The target was a NUDIX hydrolase from Spiroplasma.

Target sequence: MGRSPKINMKKEWVKLIKVEFMHGVEEPWCNNKGVAILPFIIKDDGSRYFMQTCESNPLFNKNKLGKYSSITGGVENNNPLETVYNEMWEETGIFLTKDRPIYFLGTHYASKISTKVWYYYAIDLTALNLDINDKYYGVGDGTIGENSLYSKFIPETELGFQTILFLWQFMVSYSIL

Starting binder: MEAVMEELREALQEGLRLGDQIEEAGEETEETRRLEREIRRLGNEIFKKAMKGELTSAEAHNIAQSAADVVKRIRQ

Backbone model:
């Protein structure tokens, strides 16, 4: 048996709620807040590349092969921006300096039954001269359930095959790219 | 400092890449697991110090050298 994920024993993972006639869920462990992060590169010819993580999530993947999904994390310290720095390191191994352009794109819910508020950020990595063909391995603590293997840049033209809800919302809603 | 940090980043990525390959091949041992934990510990140590503004050049150099040594051990 491998290692279990760390759990805040003072807070529930998932809590069922009811507001008037509506039933829903919230996530107390992360103060009911998440960040969704879209790192990107724009080449000189205008072509765009967006970073996605390759991870296994047994709740969504019945295959044992990983799928690309958005880089996300829970806001456990009630500071979404600080969480962006931490999640980038943990999911990609990329250390963001304070001079890196980080664009706050707003907040949204991601489903009709969850009251969790998602903070959306885009991060311009163009100036870092990263190799768009490399794998970027996250530096988590290696506990079981943190088997995210790597993140990788995906060409804009391929996002429709591997995109989940959060990435598409970035692409359609915010023309800063 | 930037050259040392780039060398460290490269060593961390190589160590994690090797660990992934060993796991996929089903060749993990107690030693390779210990080495993988050490590479992650080194990476997180430097990240936390850098975020707090507490990282010295001597510490960065020592951590980078330690990471390079761990990668050599993983390759064996």
């Amino acid at each position: 048996m491998g290692r279990s994920p760390k759990i805040n024993m003072k807070k529930e993972w998932v809590k069922l709620i009811k507001v008037e006639f509506m039933h829903g869920v919230e996530e107390p462990w992360c103060n009911n807040k998440g960040v969704a992060i879209l790192p990107f590169i724009i080449k000189d010819d205008g072509s765009r590349y967006f970073m996605q993580t390759c991870e296994s999530n047994p709740l969504f993947n019945k295959n044992k092969l990983g799928k690309y999904s958005s880089i996300t994390g829970g806001v456990e310290n009630n500071n979404p921006l600080e969480t962006v720095y931490n999640e980038m390191w943990e999911e990609t191994g990329i250390f963001l300096t304070k001079d890196r352009p980080i664009y706050f794109l707003g907040t949204h819910y991601a489903s009709k039954i969850s009251t969790k508020v998602w903070y959306y950020y885009a991060i311009d990595l163009t100036a870092l001269n990263l190799d768009i063909n490399d794998k970027y391995y996250g530096v988590g603590d290696g506990t079981i359930g943190e088997n995210s293997l790597y993140s990788k840049f995906i060409p804009e033209t391929e996002l429709g095959f591997q995109t989940i809800l959060f990435l598409w919302q970035f692409m359609v809603s915010y023309s800063i790219l | 400092m930037e050259a040392v940090m780039e060398e460290l980043r490269e060593a961390l990525q190589e160590g994690l890449r090797l660990g992934d390959q060993i796991e996929e091949a089903g060749e993990e041992t107690e030693e390779t697991r210990r080495l993988e934990r050490e590479i992650r510990r080194l990476g997180n140590e430097i990240f936390k110090k850098a975020m707090k503004g507490e990282l010295t050049s001597a510490e960065a150099h020592n951590i980078a050298q330690s990471a390079a040594d761990v990668v050599k051990r993983i390759r064996q």

All structures and binding outcomes here were predicted by a model, not measured.

## Round 1

The starting binder, the first incumbent, received Leu12Tyr and Asp20Glu in helix 1. Leu12 had rested against target Trp89, and Asp20 against target Tyr137. The predicted verdict was strongly destabilizing for binding. The variant could not be placed reliably, leaving the cause unclear.

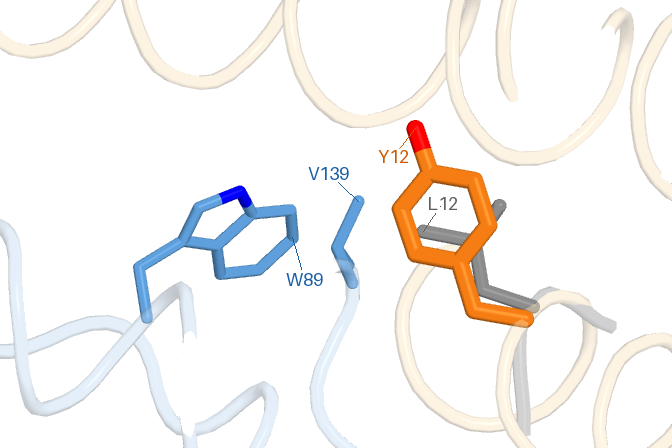
Leu12Tyr near target Trp89 and Val139, with the old side chain gray, the new one orange and target residues blue. The close-ups each come from a single predicted structure, whose polar contacts are dashed; some don't hold up in repeat predictions, and the text doesn't count them.

## Round 2

Gln13Tyr, Arg40Lys and Ala50Gly came together. Gln13 had hydrogen-bonded to the target backbone at Tyr137, and Arg40 at Gly138 and Gly140, while Ala50 touched target Phe95. The model put affinity far below the incumbent's. No dependable complex emerged, possibly because those backbone bonds were disrupted.

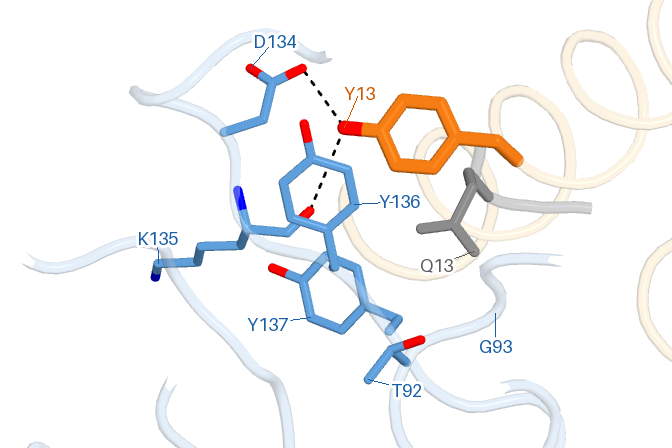
Gln13Tyr beside target Tyr136 and Tyr137.

## Round 3

Arg9Leu, Leu12Tyr and Arg40His replaced residues that had, respectively, grazed target Gly93, touched target Trp89 and bonded to the target's glycine-rich loop. Per the model, recognition was severely impaired, with no trustworthy placement. Leu12Tyr had now appeared in two losses, though never alone.

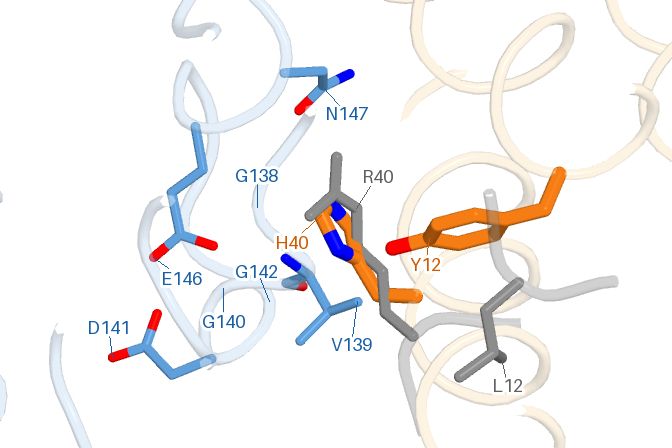
Arg40His and Leu12Tyr, with target residues Gly138 through Gly142.

## Round 4

Helix 2 received Gly43Asp, Asn44Gly and Met51Gln. Gly43 had brushed target Trp89 and Val139, Asn44 had hydrogen-bonded to that tryptophan, and Met51 had touched target Tyr85 and Phe95. The prediction was a much worse binder. Its position was uncertain, but a charge beside hydrophobic groups may have been costly.

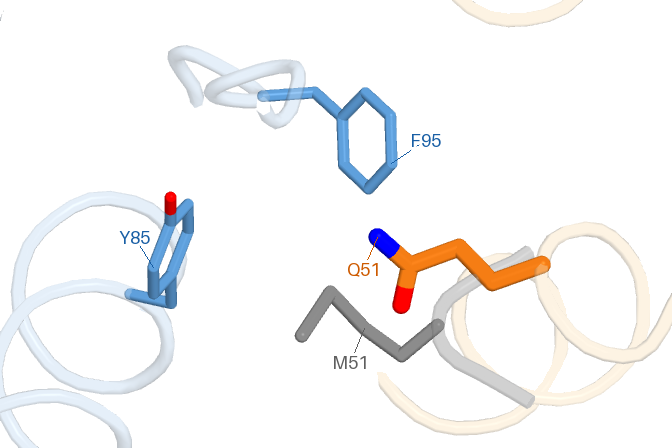
Met51Gln overlaid on the incumbent's pose, near target Tyr85 and Phe95.

## Round 5

Arg9Lys and Asp20Ile, near target Gly93 and Tyr137 respectively, accompanied Phe47Met. Phe47 had nestled among target Asn86, Trp89 and Phe95. Predicted binding moved sharply downward, without a reliable structure. Flexible methionine may have been a poor replacement for a flat ring among aromatics.

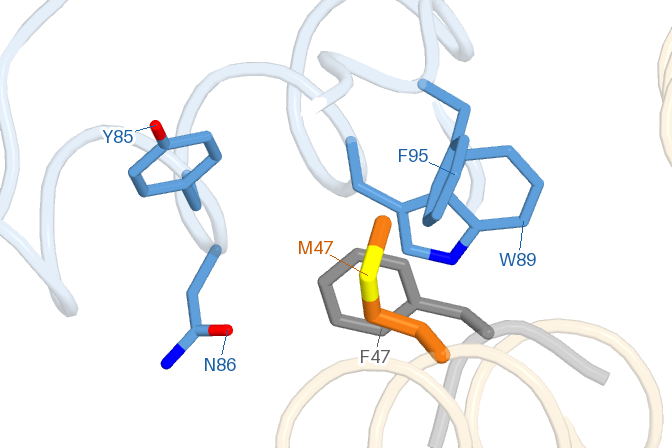
Phe47Met among target Asn86, Trp89 and Phe95.

## Round 6

The substitutions were Glu28Leu, Asn44Arg and Phe47Tyr. Glu28, in a binder loop, had no lasting target contact, whereas Asn44 and Phe47 had both engaged target Trp89. The computed verdict was stabilizing for binding, and all three passed into the new incumbent.

Tyr47 kept the ring's contacts and added hydrogen bonds to target Asn86 and the backbone of target Tyr85 and Asn86. Arg44 bonded to the target Val139 backbone and lay along target Asp141 and Gly142. Leu28 remained uninvolved.

Elsewhere, binder Asp20 and Glu24 gained salt bridges to target Lys135, and Arg40 traded its bond to target Gly140 for contact with target Val139. Leu16 lost target Val139, and Ala50 lost target Phe95. Tyrosine's hydroxyl and arginine's reach probably helped, though neither was isolated.

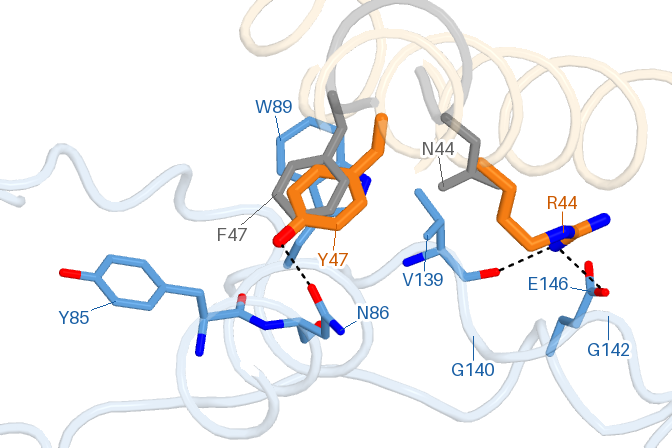
Phe47Tyr and Asn44Arg with target Tyr85, Asn86, Trp89 and Val139.

## Round 7

Asp20Glu, Arg44Asn and Tyr47His altered residues bonded, respectively, to target Lys135 and Tyr137, to target Val139, and to target Tyr85 and Asn86. The model suggested much lower affinity than the incumbent's.

Glu20 kept its partners, and Asn44 bonded to target Trp89 and Val139 but lacked arginine's packing along the loop. His47 retained the ring contacts without the hydrogen bonds, and binder Glu24 lost its salt bridge. These losses plausibly outweighed contacts regained elsewhere.

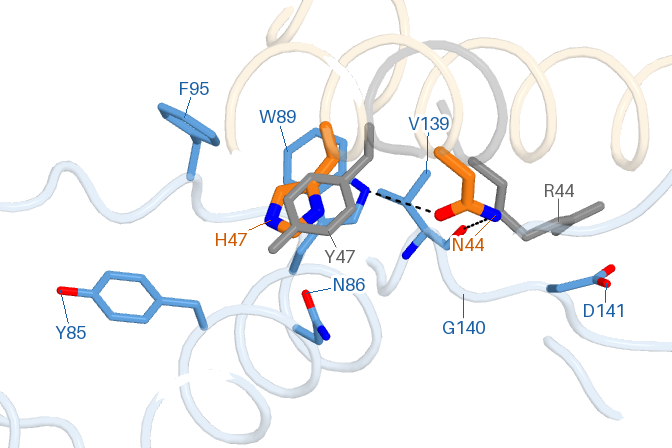
Tyr47His and Arg44Asn with target Asn86, Trp89 and Val139.

## Round 8

Met5Tyr, Gln13Leu and Gly43Trp followed. Met5 had touched target Phe95, Gln13 had bonded to target Tyr137, and the Gly43 backbone to target Trp89. Per the model, recognition suffered greatly. The binding mode was unresolved, but position 43 may have lacked room for a side chain.

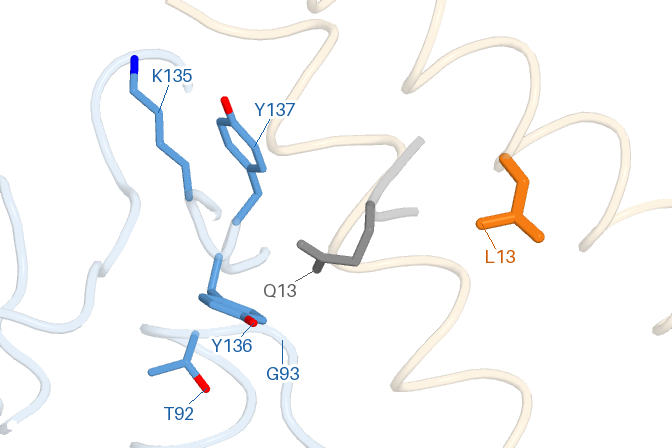
Gln13Leu overlaid on the incumbent's pose, near target Tyr136 and Tyr137.

## Round 9

Asp20Tyr, Glu36Asn and Tyr47Trp were combined. Asp20 had engaged target Lys135 and Tyr137, Glu36 had no steady partner, and Tyr47 had bonded to target Tyr85 and Asn86. The result was a far worse predicted binder, with no settled orientation. Tryptophan's bulk and missing hydroxyl may have contributed.

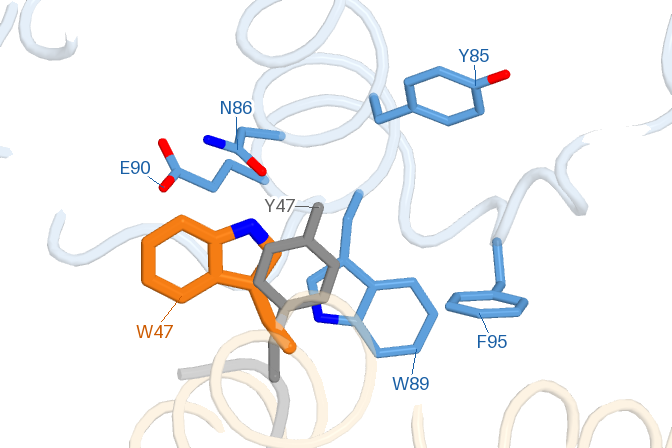
Tyr47Trp among target Tyr85, Asn86, Trp89 and Phe95.

## Round 10

Gln13Ile and Arg44Ala replaced side chains bonded to the target backbone at Tyr137 and Val139. Computed binding went steeply downward. No credible complex resulted, perhaps because neither new side chain could form hydrogen bonds.

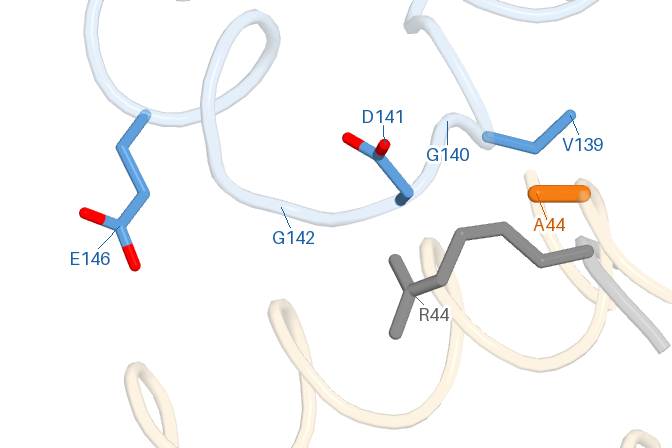
Arg44Ala beside target residues Val139 through Gly142.

## Round 11

Arg40Ser was paired with Tyr47Trp. Arg40 had leaned on target Val139, and Tyr47 on target Asn86, Trp89 and Phe95. The modelled verdict was heavily destabilizing for binding, and placement was unreliable. This added suspicion of tryptophan at 47 without isolating it.

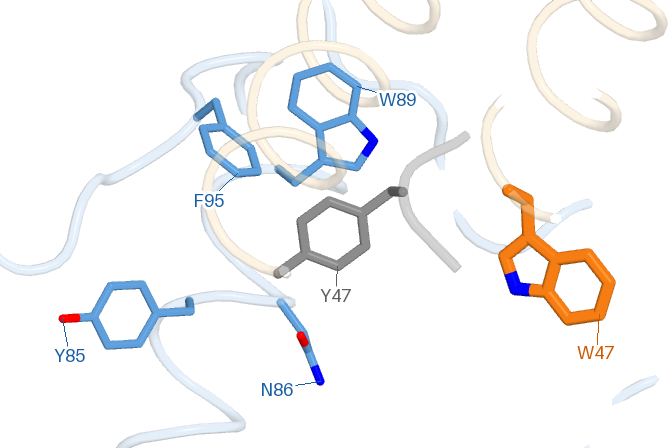
Tyr47Trp overlaid on the incumbent's pose, near target Asn86, Trp89 and Phe95.

## Round 12

The variant carried Arg9His, Glu24Leu and Arg40Thr. Arg9 had touched target Trp89 and Gly93, Glu24 had paired with target Lys135, and Arg40 had met target Val139. The model left affinity far lower than before. The structure was too uncertain to show why.

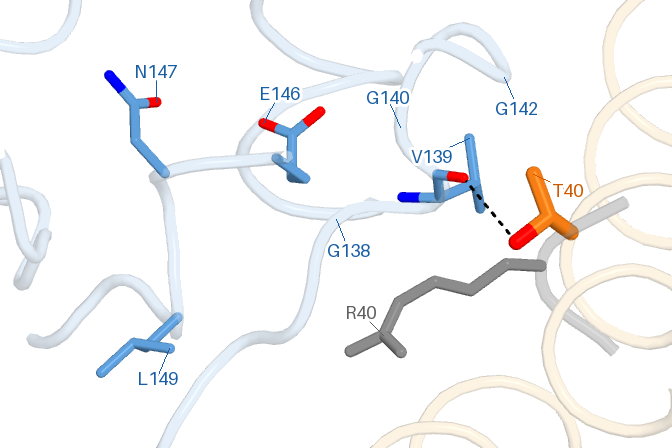
Arg40Thr near target Gly138, Val139 and Asn147.

## Round 13

Leu8Phe and Arg9Phe changed neighbors in helix 1. Leu8 had no consistent contact, while Arg9 had lain against target Trp89 and Gly93. Per the model, the pair enhanced recognition, and the variant became the incumbent.

Phe8 reached target Trp89, and Phe9 settled against target Gly93, Ile94, Leu130 and Tyr136. Binder Glu24 lost its salt bridge, and Arg17 loosened from target Tyr137. Covering more hydrophobic surface probably outweighed these losses, though the rings were not tested separately.

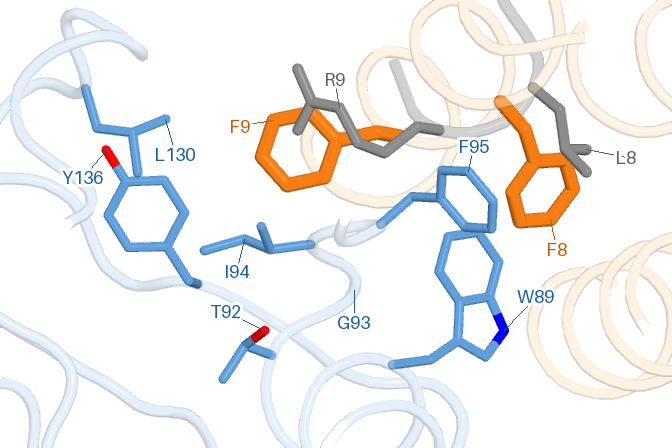
Arg9Phe and Leu8Phe with target Trp89, Ile94, Leu130 and Tyr136.

## Round 14

Arg17Met, Arg40Asn and Gly43Asn were introduced. Arg17 had skimmed target Tyr137, Arg40 had touched target Val139, and the Gly43 backbone had bonded to target Trp89. The model gave a much worse binder and no firm placement. Crowding at position 43 was again one possible cause.

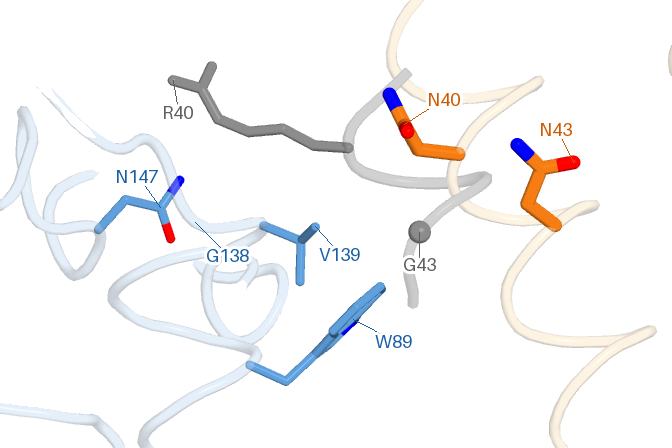
Arg40Asn and Gly43Asn overlaid on the incumbent's pose, near target Trp89 and Val139.

## Round 15

Phe8Trp, Leu16Lys and Arg44Gln changed residues that had met target Trp89, Tyr137 and the glycine-rich loop, respectively. Predicted binding fell sharply. Without a dependable structure, the substitutions' effects could not be untangled.

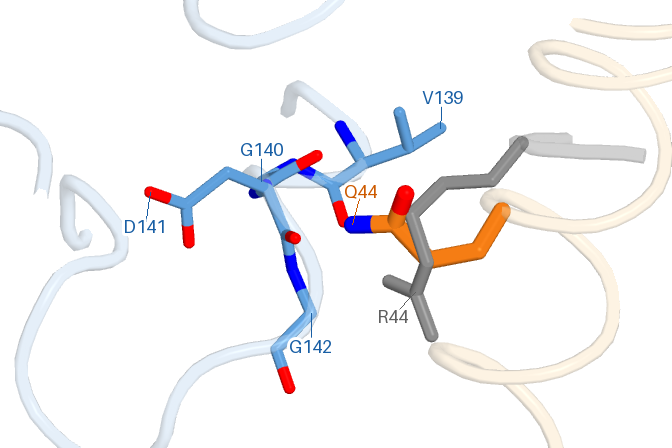
Arg44Gln overlaid on the incumbent's pose, beside target residues Val139 through Gly142.

## Round 16

Glu2Phe came with Arg44Gly. Glu2 had touched target Thr97, and Arg44 had lain along target Val139, Asp141 and Gly142. The predicted verdict was destabilizing for binding.

Phe2 touched target Phe95 and Thr97, and binder Ile46 and Ala50 gained contacts with target Trp89 and Phe95, respectively. Gly44 had no steady partner. The added packing probably compensated only partly for releasing the loop.

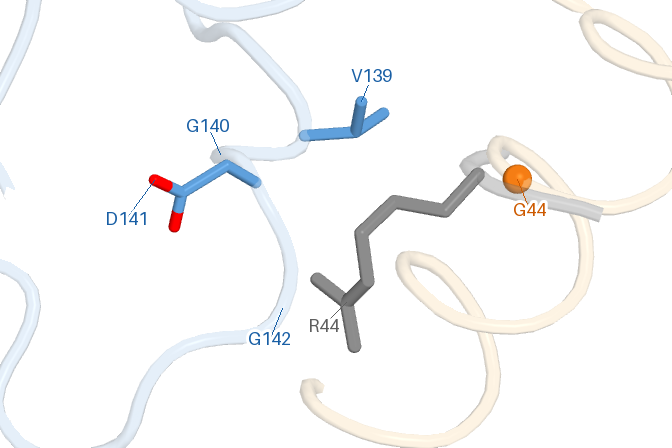
Arg44Gly beside target residues Val139 through Gly142.

## Round 17

Leu12Phe and Arg17Leu were tried. Leu12 had rested on target Val139, and Arg17 had only grazed target Tyr137. The model suggested far lower affinity.

Phe12 spread across target Tyr137, Gly138 and Val139, and Leu17 met target Tyr137, but binder Arg44 lost its backbone bond to target Val139. The larger ring may have disturbed the fit against this loop.

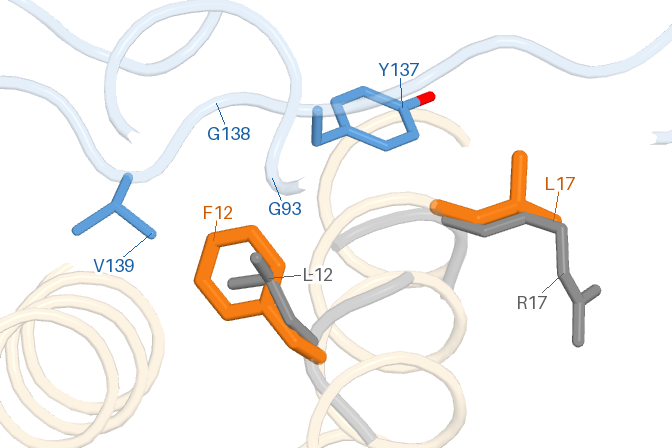
Leu12Phe and Arg17Leu with target Tyr137, Gly138 and Val139.

## Round 18

Leu16Ile and Asp20Leu altered two residues touching target Tyr137, to which Asp20 had also hydrogen-bonded. Computed binding moved far downward. Both replacements still touched the ring, but the hydrogen bond was gone. That loss likely mattered, although isoleucine's different branching could also have contributed.

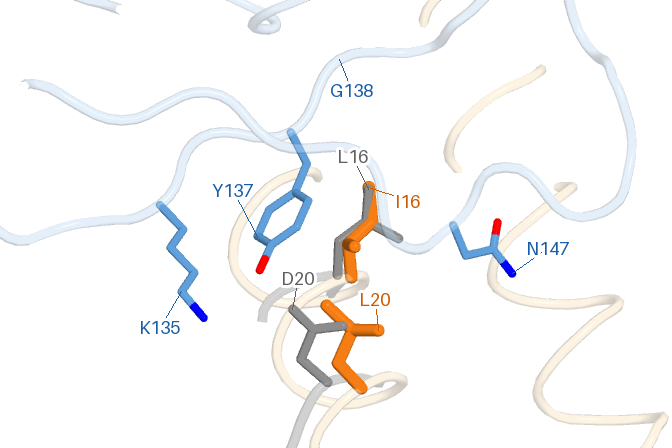
Asp20Leu and Leu16Ile near target Lys135 and Tyr137.

## The resulting design

The best design was the round 13 variant, carrying Leu8Phe, Arg9Phe, Glu28Leu, Asn44Arg and Phe47Tyr. It was predicted to bind far better than the start, with a confidently modelled interface.

Final binder: MEAVMEEFFEALQEGLRLGDQIEEAGELTEETRRLEREIRRLGREIYKKAMKGELTSAEAHNIAQSAADVVKRIRQ

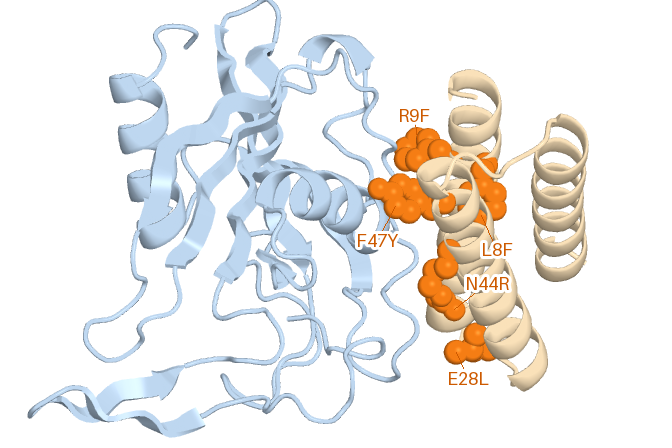
The whole final complex, with the target pale blue, the binder pale orange and side chains differing from the start as orange spheres.

## What the predictions favored

The predictions favored aromatic rings against the target's hydrophobic surface: binder Phe8 on target Trp89, Phe9 by target Ile94, Leu130 and Tyr136, and Tyr47 against target Trp89 and Phe95, with hydrogen bonds to target Tyr85 and Asn86. Binder Met5 and Met51 added cover over target Phe95.

Along the target loop from Tyr137 to Gly142, they favored hydrogen-bonding side chains at binder Gln13, Asp20 and Arg44, supported by the long side chain of Arg40 and leucines at 12 and 16. Glycine at binder position 43 appeared to let the backbone approach target Trp89.

The predictions argued against a side chain at binder position 43, aromatics at 12, methionine, histidine or tryptophan at 47, and replacing Gln13, Asp20, Arg40 or Arg44. Every round combined substitutions, so these preferences remained inferences. Extra hydrophobic contact seemed to help only when the hydrogen bonds to the target's backbone were preserved.